The target is a bacterial dTDP-4-dehydrorhamnose 3,5-epimerase.

Target sequence: MLVEQSILKDVKIIRPEIYHDERGSFLELFKSSNFKKFGLPSKFVQENQVFSKQGVLRGLHYQLNYPQGKLVRCIIGAIFDVVVDIRKGSPDFAKFTIIEISAENQIAVFIPEGFAHGYIVTSKESLVLYNCTNEYNPEDEYGIIWNDSILNINWGNQSPIISKKDSCLPSLSNQSFLPVY

Starting nanobody, numbered sequentially along the chain: QVQLQESGGGLVQAGGSLRLSCAASGRTRGPLVMGWFRKAPGKEREFVAAIVLYIDETYYADSVKGRFAFSRDNAKNTVYLQMNSLKPEDTAVYYCVANFAVYNDIDEPEAYSYWGQGTQVTVSS

Backbone model:
Amino acid sequence: MLVEQSILKDVKIIRPEIYHDERGSFLELFKSSNFKKFGLPSKFVQENQVFSKQGVLRGLHYQLNYPQGKLVRCIIGAIFDVVVDIRKGSPDFAKFTIIEISAENQIAVFIPEGFAHGYIVTSKESLVLYNCTNEYNPEDEYGIIWNDSILNINWGNQSPIISKKDSCLPSLSNQSFLPVY
Amino acid sequence: QVQLQESGGGLVQAGGSLRLSCAASGRTRGPLVMGWFRKAPGKEREFVAAIVLYIDETYYADSVKGRFAFSRDNAKNTVYLQMNSLKPEDTAVYYCVANFAVYNDIDEPEAYSYWGQGTQVTVSS
């Protein structure tokens, strides 16, 4: 298992070791002792599976009072995973990264607390699996509009398929409260 | 292991043209962004140009706009920089750069995890 820092240093890129033989392949997705060794969370309390069609965009989401760290994988297909530092006082405030995650590359991304998260499906369909360090709390879920003019994220699709809720999220500048660095 | 192979540098008279190429290898999927920086003697590294490959969007430093142009061969993970109307000020070592992530500040060296060995471009008066 290799763990790399992104330019957003608290965001970790995880590359599993993949073992091949004539029957197929094997990899460990989560092993508590390895995660602890690299300073990653060794416990997750919720795991979600999300199936999506091509061009579906989800996000950008965060929880404020019960913040979530997220370990994100793409089991089928491919996504552009987008992570934004929204912590007030962070030297990286309003900086983002876009990382391709796919069944082909087997990359996982660890997204720390205080970051907003979203993704867009770049393949025909996707199956995303993610683990959270805190449970989903609908009364604590907030979001930033996907096409925010300050962030100016290039998702690669000008007409994404978005839920009504996500299409109505406020801009970064209109957030009442943000995580603190 | 990701590798960037540059070629196309050389000596040319002012007003002439050169075409740089950079091929990325070492992964089955190509980079999300590729570009060029240059270093002249006694100067800091300078952004020249970049292309965000999945949207085919190009960015140029003001000093090269209208003179330099990108093209690419997606099948070979290769980008080309056509450099026209070259000036003595364009003399530098040109470094191909790439990343498999995209960041806000595309003209910053920190946006690029992979750097080529450099190719010398010399423009004589």
């Amino acid at each position: 298992m290799l763990v790399e820092q992104s330019i957003l240093k608290d965001v970790k890129i995880i590359r599993p070791e993949i073992y091949h033989d004539e029957r197929g392949s094997f990899l460990e997705l989560f092993k508590s002792s390895n995660f602890k060794k690299f300073g990653l969370p060794s416990k997750f309390v919720q795991e979600n599976q999300v199936f999506s069609k091509q061009g579906v965009l989800r996000g950008l989401h965060y929880q404020l009072n019960y913040p979530q760290g997220k370990l994100v994988r793409c089991i089928i297909g491919a996504i552009f995973d987008v992570v934004v530092d929204i912590r007030k006082g962070s030297p990286d405030f309003a900086k983002f990264t876009i990382i391709e995650i796919s069944a082909e590359n087997q990359i996982a991304v660890f997204i720390p607390e205080g970051f907003a998260h979203g993704y867009i499906v770049t393949s025909k369909e996707s199956l995303v699996l993610y683990n959270c360090t805190n449970e989903y709390n609908p009364e604590d879920e907030y979001g930033i509009i996907w096409n925010d003019s300050i962030l100016n994220i290039n998702w690669g699709n000008q007409s994404p398929i978005i839920s009504k809720k996500d299409s109505c999220l406020p801009s970064l500048s209109n957030q009442s409260f943000l995580p603190v660095y | 292991q990701v590798q960037l192979q540059e070629s196309g540098g050389g000596l040319v008279q002012a007003g002439g043209s050169l075409r740089l190429s950079c091929a990325a290898s070492g992964r089955t999927r190509g980079p999300l962004v590729m570009g060029w920086f240059r270093k002249a003697p006694g100067k800091e590294r300078e952004f020249v140009a970049a292309i965000v490959l999945y949207i085919d969007e190009t960015y140029y430093a003001d000093s090269v706009k209208g003179r330099f142009a990108f093209s690419r061969d997606n099948a070979k993970n290769t980008v080309y920089l056509q450099m026209n109307s070259l000036k003595p000020e364009d003399t530098a070592v040109y470094y191909c750069v790439a990343n498999f992530a995209v960041y806000n500040d595309i003209d910053e060296p920190e946006a690029y995890s992979y750097w080529g060995q450099g190719t010398q471009v010399t423009v004589s008066s």

All structures and binding changes described here are computed predictions, not laboratory measurements.

Evaluate R29H: better binder, worse binder, or equivalent?

Prediction: Equivalent. In CDR1, the binder's Arg29 forms salt bridges with the target's Glu100 and Glu104. Histidine, shorter and mostly uncharged, gives these up and only grazes the target's Glu100 and Asn105. This charge pairing therefore seems to contribute little. The starting design remains the baseline.

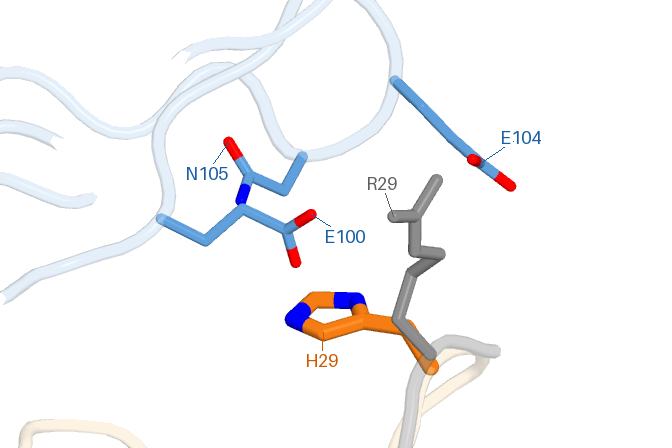
R29H beside the target's Glu100, Glu104 and Asn105, with the old side chain in gray, the new one in orange and target residues in blue. Dashes in these pictures mark polar contacts in a single prediction; the description keeps to bonds found in a majority of the models.

What does N104S do to the binder's affinity for the target?

Prediction: Raises it. The binder's Asn104, in CDR3, lies against the target's Lys95 and Phe96 and hydrogen bonds to the backbone of Ala94 and Phe96. Serine loses the Ala94 bond but keeps the rest and adds a backbone-to-backbone hydrogen bond with Phe96. Its smaller side chain may let the loop settle closer to this target strand. The mutant becomes the baseline.

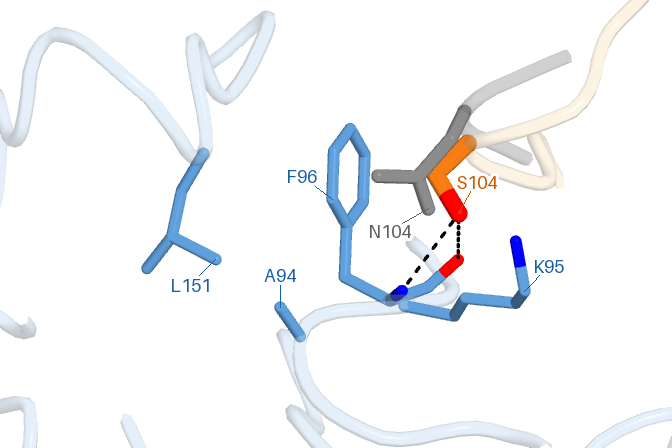
N104S with the target's Ala94, Lys95, Phe96 and Leu151.

Could R29K/V52L weaken the interaction with the target?

Prediction: Unlikely; it should strengthen it. The binder's Lys29 keeps arginine's salt bridge to the target's Glu100 but not the one to Glu104. In CDR2, Val52 has no lasting target contact, whereas the longer leucine reaches the target's Asn154. That added packing is a plausible source of the gain, though neither mutation is tested alone. Both join the baseline.

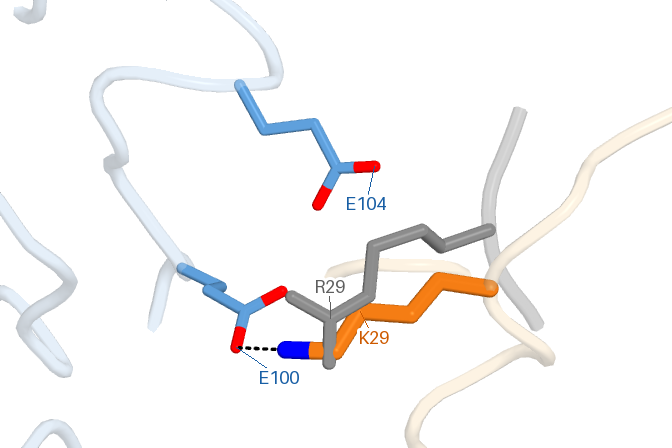
R29K near the target's Glu100 and Glu104.

Evaluate F100K: better binder, worse binder, or equivalent?

Prediction: Equivalent. The binder's Phe100, in CDR3, only brushes the target's Glu100, and lysine finds no steady partner despite its complementary charge. Elsewhere, the binder's Arg27 no longer sits near the like-charged target Arg15, with no evident benefit. The baseline keeps Phe100.

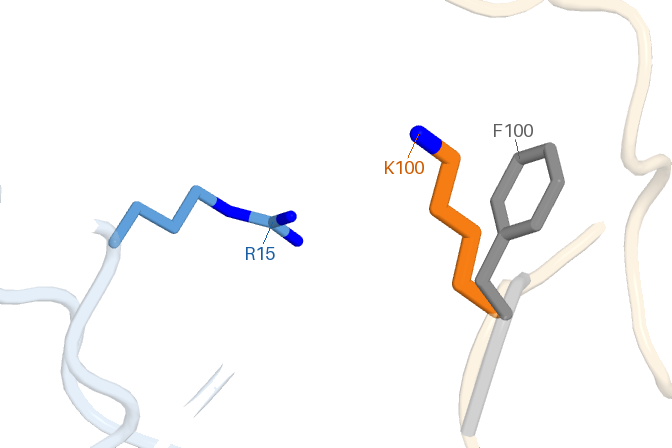
F100K with the target's Arg15.

What does P31I/N99S/F100K do to the binder's affinity for the target?

Prediction: Raises it. Binder positions 31 (CDR1) and 99 (CDR3) have no stable target contact before or after, and Lys100 merely skims the target's Ile98 and Ile99. The binder's Lys29 switches its salt bridge from target Glu100 to Glu104, its Arg27 again leaves target Arg15, and its Val102 loses a backbone hydrogen bond to target Thr97.

These contacts do not explain the gain. Since F100K alone is neutral, P31I, N99S or the combination may act through loop shape. All three mutations enter the baseline.

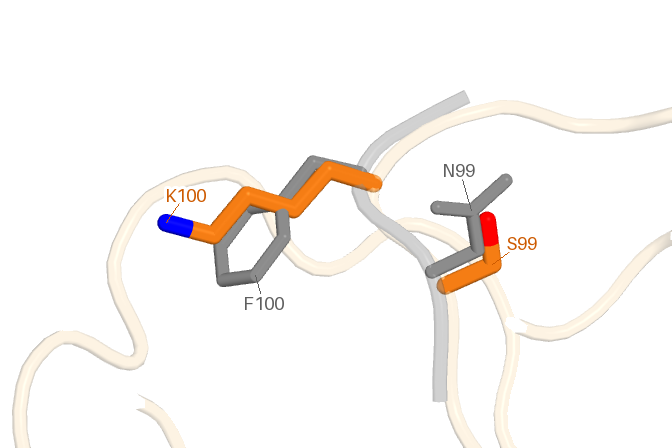
F100K and N99S, with no target residue close enough to be drawn.

Could S104N weaken the interaction with the target?

Prediction: Yes, it likely weakens it. With asparagine restored, binder position 104 still rests against the target's Lys95 and Phe96 and keeps its hydrogen bonding to the Phe96 backbone, so the contacts offer no explanation. Serine is nevertheless favored over asparagine in two different backgrounds, perhaps because it fits more easily beside the strand. Ser104 stays.

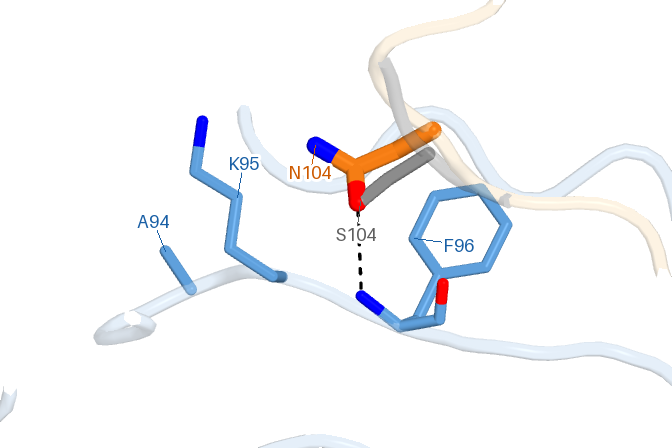
S104N beside the target's Ala94, Lys95 and Phe96.

Evaluate Y54F: better binder, worse binder, or equivalent?

Prediction: Equivalent. The binder's Tyr54, in CDR2, sits against the target's Phe80, Asn154 and Gly156 and hydrogen bonds to the Asn154 backbone. Phenylalanine lacks the hydroxyl and loses that bond while preserving the packing, which suggests that the ring is the useful part. The baseline retains Tyr54.

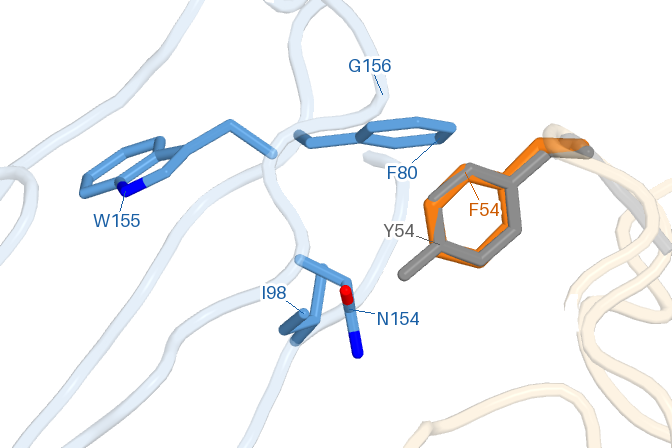
Y54F among the target's Phe80, Ile98, Asn154, Trp155 and Gly156.

What does A101L/Y103V do to the binder's affinity for the target?

Prediction: Lowers it. In CDR3, Ala101 lightly touches the target's Ile98, while leucine extends to its Ser6, Ile13 and Ile99. The binder's Tyr103 lies against the target's Ile7 and Lys95; valine keeps Ile7 but trades Lys95 for Thr97. Losing the broad ring may cost more than leucine adds, or leucine may itself crowd the loop. Neither mutation is kept.

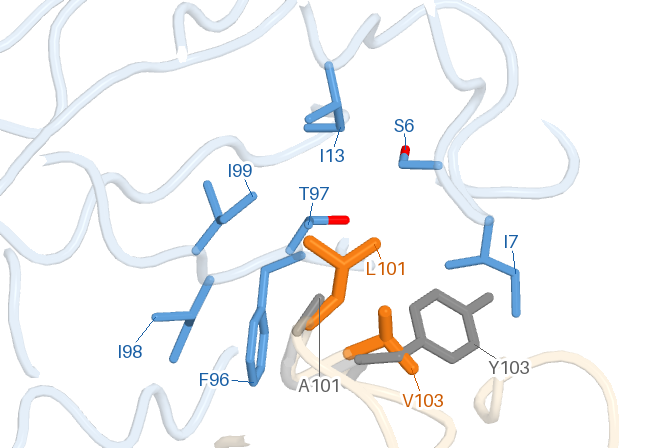
A101L/Y103V with target residues including Ser6, Ile7, Ile13, Thr97 and Ile99.

Could K29M/E57D/S104Y weaken the interaction with the target?

Prediction: Yes, it likely weakens it greatly. The binder's Met29 still touches the target's Glu104 but cannot form a salt bridge. Asp57, in CDR2, is as marginal a neighbor of target Asn154 as glutamate is. Tyr104 keeps the packing and backbone pairing at target Phe96 but loses serine's additional hydrogen bond there. Nearby, the binder's Asp105 loses its packing against target Lys95, while its Tyr103 gains a bond to the backbone of target Ile7.

A bulky residue at binder position 104 is the likeliest cause, given the earlier tolerance at 29, but it is not isolated. The baseline stands.

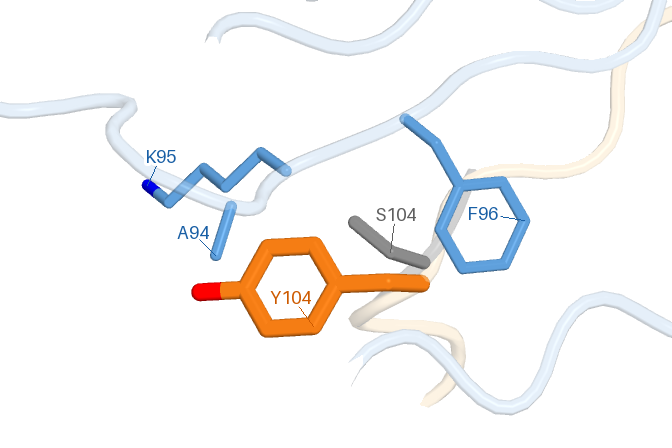
S104Y against the target's Ala94, Lys95 and Phe96.

Evaluate V102K/Y103W/S104W: better binder, worse binder, or equivalent?

Prediction: Much worse binder. The mutant has no reliably modelled position on the target, so its contacts cannot be read. In the baseline, Val102 and Ser104 pair backbone to backbone with the target's Ile98 and Phe96, and Tyr103 between them covers target Ile7 and Lys95. Enlarging all three at once may prevent this close approach. The mutations are dropped.

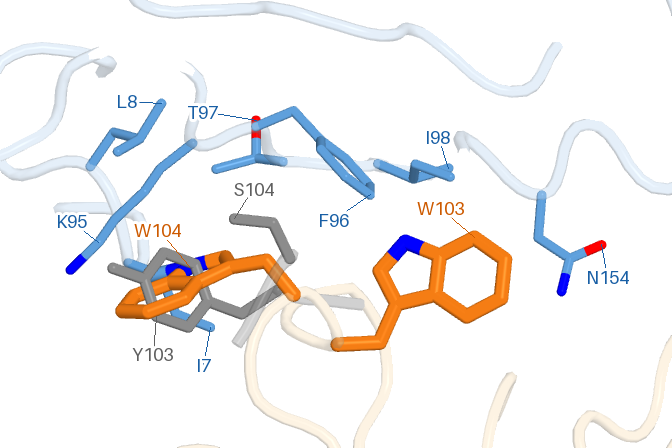
Y103W and S104W with target residues including Ile7, Lys95, Phe96 and Ile98.

What does Y54M/S104E do to the binder's affinity for the target?

Prediction: Lowers it sharply. No dependable binding arrangement emerges. Methionine removes the CDR2 ring that meets the target's Phe80, Asn154 and Gly156, while glutamate puts a longer, charged side chain where serine hydrogen bonds to the backbone of target Phe96. Either could be responsible, and the baseline is unchanged.

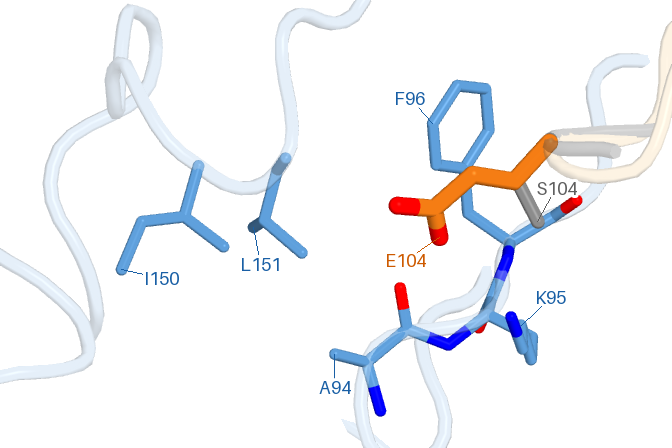
S104E, laid onto the baseline's pose, near the target's Ala94, Lys95, Phe96, Ile150 and Leu151.

Could Y54R/E110W weaken the interaction with the target?

Prediction: Yes, it likely weakens it severely. The mutant cannot be placed on the target with confidence. Arginine replaces the binder's Tyr54 ring with a flexible, charged group beside the target's nonpolar Phe80. Tryptophan adds bulk in CDR3, where Glu110 only grazes target Ile7. The result fits a need for a ring at 54, although E110W could contribute. Neither is adopted.

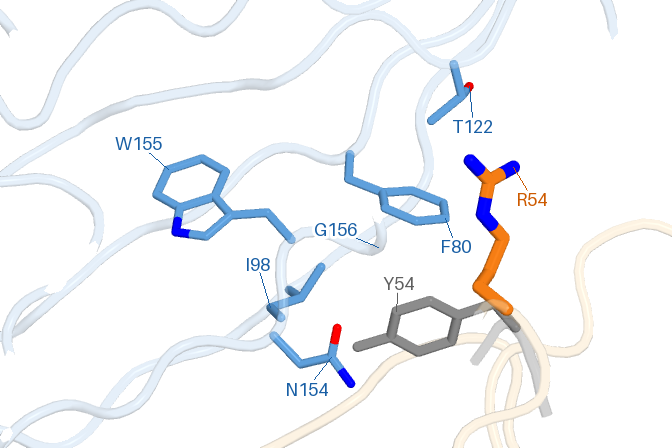
Y54R with target residues including Phe80, Ile98, Asn154 and Gly156.

Evaluate A101Y/V102R/Y103F: better binder, worse binder, or equivalent?

Prediction: Worse binder. Unlike alanine, the binder's Tyr101 hydrogen bonds to the target's Glu4 and Arg15 and leans on its Ile99. Arg102 preserves valine's contacts with target Ile98 and adds packing against Phe96 and a hydrogen bond to Asn154. Phe103 keeps the target's Ile7 and Lys95 and also reaches Leu8.

The richer contacts do not account for the decline. Burying large polar groups may cost more than their new bonds repay. The baseline stays as it is.

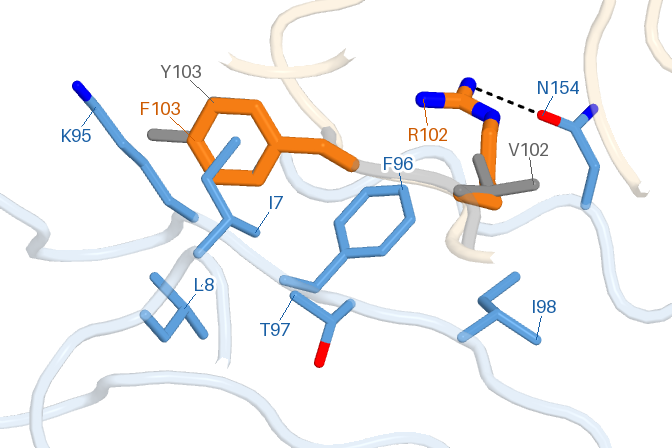
V102R and Y103F with target residues including Ile7, Leu8, Phe96, Ile98 and Asn154.

What does Y59N/V102N/E110M do to the binder's affinity for the target?

Prediction: Lowers it. In CDR2, Tyr59 hydrogen bonds to the target's Asn154, and the shorter asparagine loses touch. The binder's Asn102 keeps valine's contacts with target Ile98 and adds a backbone hydrogen bond to Thr97, but sets a polar amide against a nonpolar side chain. Met110, like glutamate, hardly meets target Ile7. The change at 59 or 102 may explain the loss; none of the three is carried forward.

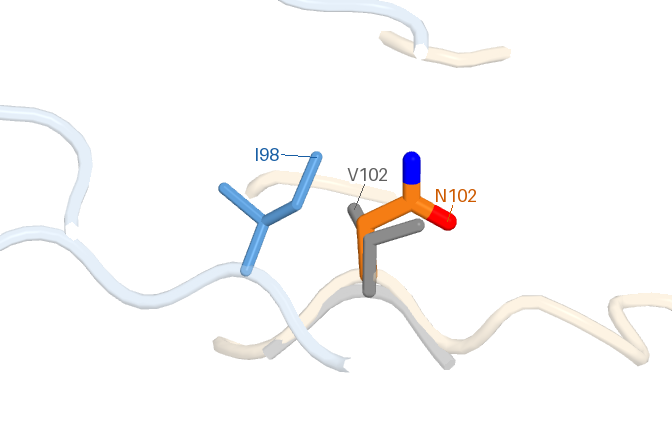
V102N beside the target's Ile98.

Could Y103V/S104N weaken the interaction with the target?

Prediction: Yes, it likely weakens it. The binder's Val103 again exchanges target Lys95 for Thr97. Its Asn104 hydrogen bonds to the backbone of target Ala94 and Phe96 but loses the backbone-to-backbone pairing. The binder's Asp105 also stops packing against target Lys95, while its Leu32 gains target Ile98. Since S104N is unfavorable alone, valine's share is uncertain. The baseline keeps Tyr103 and Ser104.

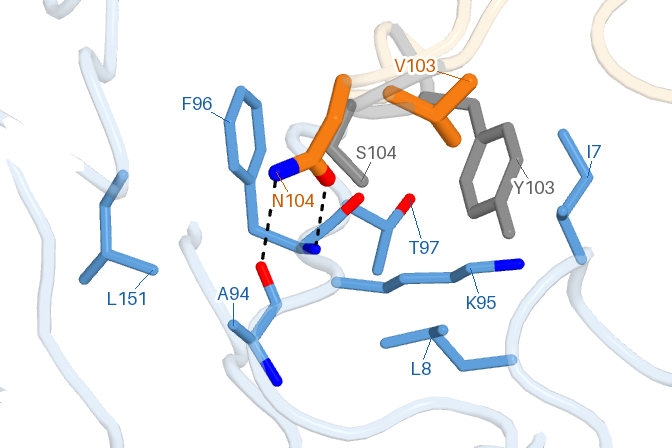
Y103V/S104N with target residues including Ile7, Ala94, Lys95, Phe96 and Thr97.

Evaluate I55V: better binder, worse binder, or equivalent?

Prediction: Equivalent. The binder's Ile55, in CDR2, contacts the target's Asn154 and Gly156; the shorter valine reaches only Gly156. The hydrogen bond from binder Tyr59 to target Asn154 also disappears. Both contacts seem dispensable, which makes that bond a less convincing explanation for the Y59N/V102N/E110M result. Ile55 remains in the baseline.

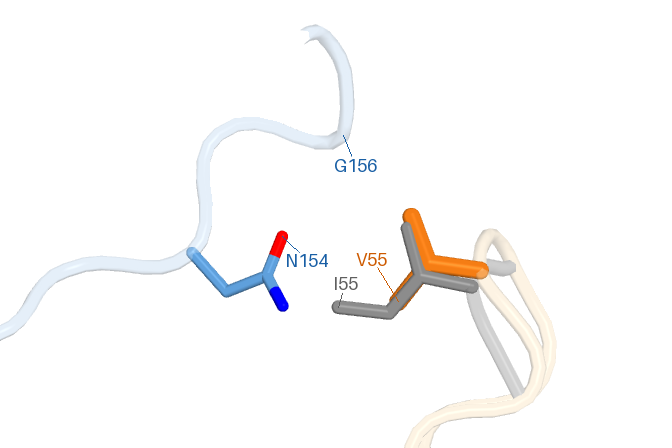
I55V near the target's Asn154 and Gly156.

What does Y103G do to the binder's affinity for the target?

Prediction: Lowers it. Removing the side chain eliminates tyrosine's packing against the target's Ile7 and Lys95, leaving only faint contact with its Ile7, Phe96 and Thr97. A new contact between binder Leu32 and target Ile98 does not compensate. This single mutation suggests that Tyr103 matters, by covering nonpolar surface and perhaps by keeping the loop stiffer than glycine can. It is not kept.

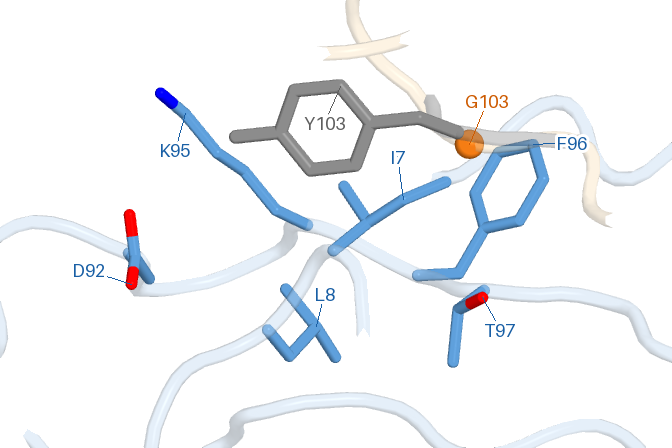
Y103G with target residues including Ile7, Lys95, Phe96 and Thr97.

The best design overall carries R29K/P31I/V52L/N99S/F100K/N104S. It is predicted to bind far better than the starting nanobody, with a confidently modelled interface.

Final sequence: QVQLQESGGGLVQAGGSLRLSCAASGRTKGILVMGWFRKAPGKEREFVAAILLYIDETYYADSVKGRFAFSRDNAKNTVYLQMNSLKPEDTAVYYCVASKAVYSDIDEPEAYSYWGQGTQVTVSS

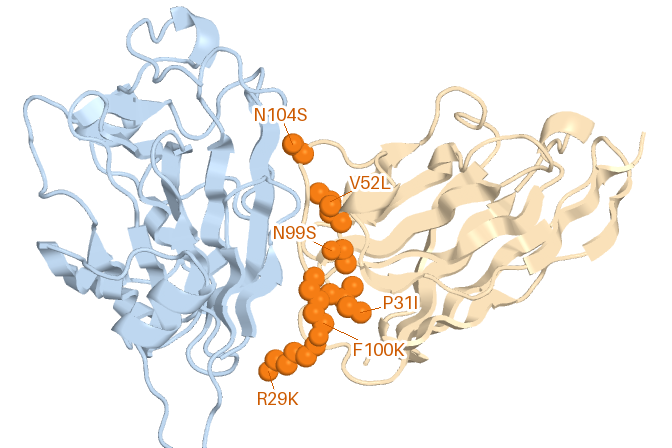
The final complex, with the target in pale blue, the binder in pale orange and side chains that differ from the start as orange spheres.

The predictions favor a binder whose CDR3 lies closely along the target strand from Lys95 to Ile98, pairing backbone to backbone with Phe96 and Ile98. The clearest preference is for small, polar serine at binder position 104. Tyrosine at 103 covers the target's Ile7 and Lys95, and Asp105 forms a salt bridge with that lysine. Compact, nonpolar residues appear to suit 101 and 102, although alternatives appear only in combinations.

A second patch, around the target's Phe80, Asn154 and Gly156, favors an aromatic ring at binder position 54, either tyrosine or phenylalanine. Nonpolar Leu32, Leu52 and Ile55 surround it, with valine tolerated at 55. The salt bridge from binder position 29 seems optional, while Ile31, Ser99 and Lys100 are favored as a set despite little direct contact.

The predictions argue against larger side chains at binder position 104, stripping the ring from 103 or 54, and crowding 101 to 103 with bulky or charged groups. For this target, a close backbone fit appears to matter more than extra contacts.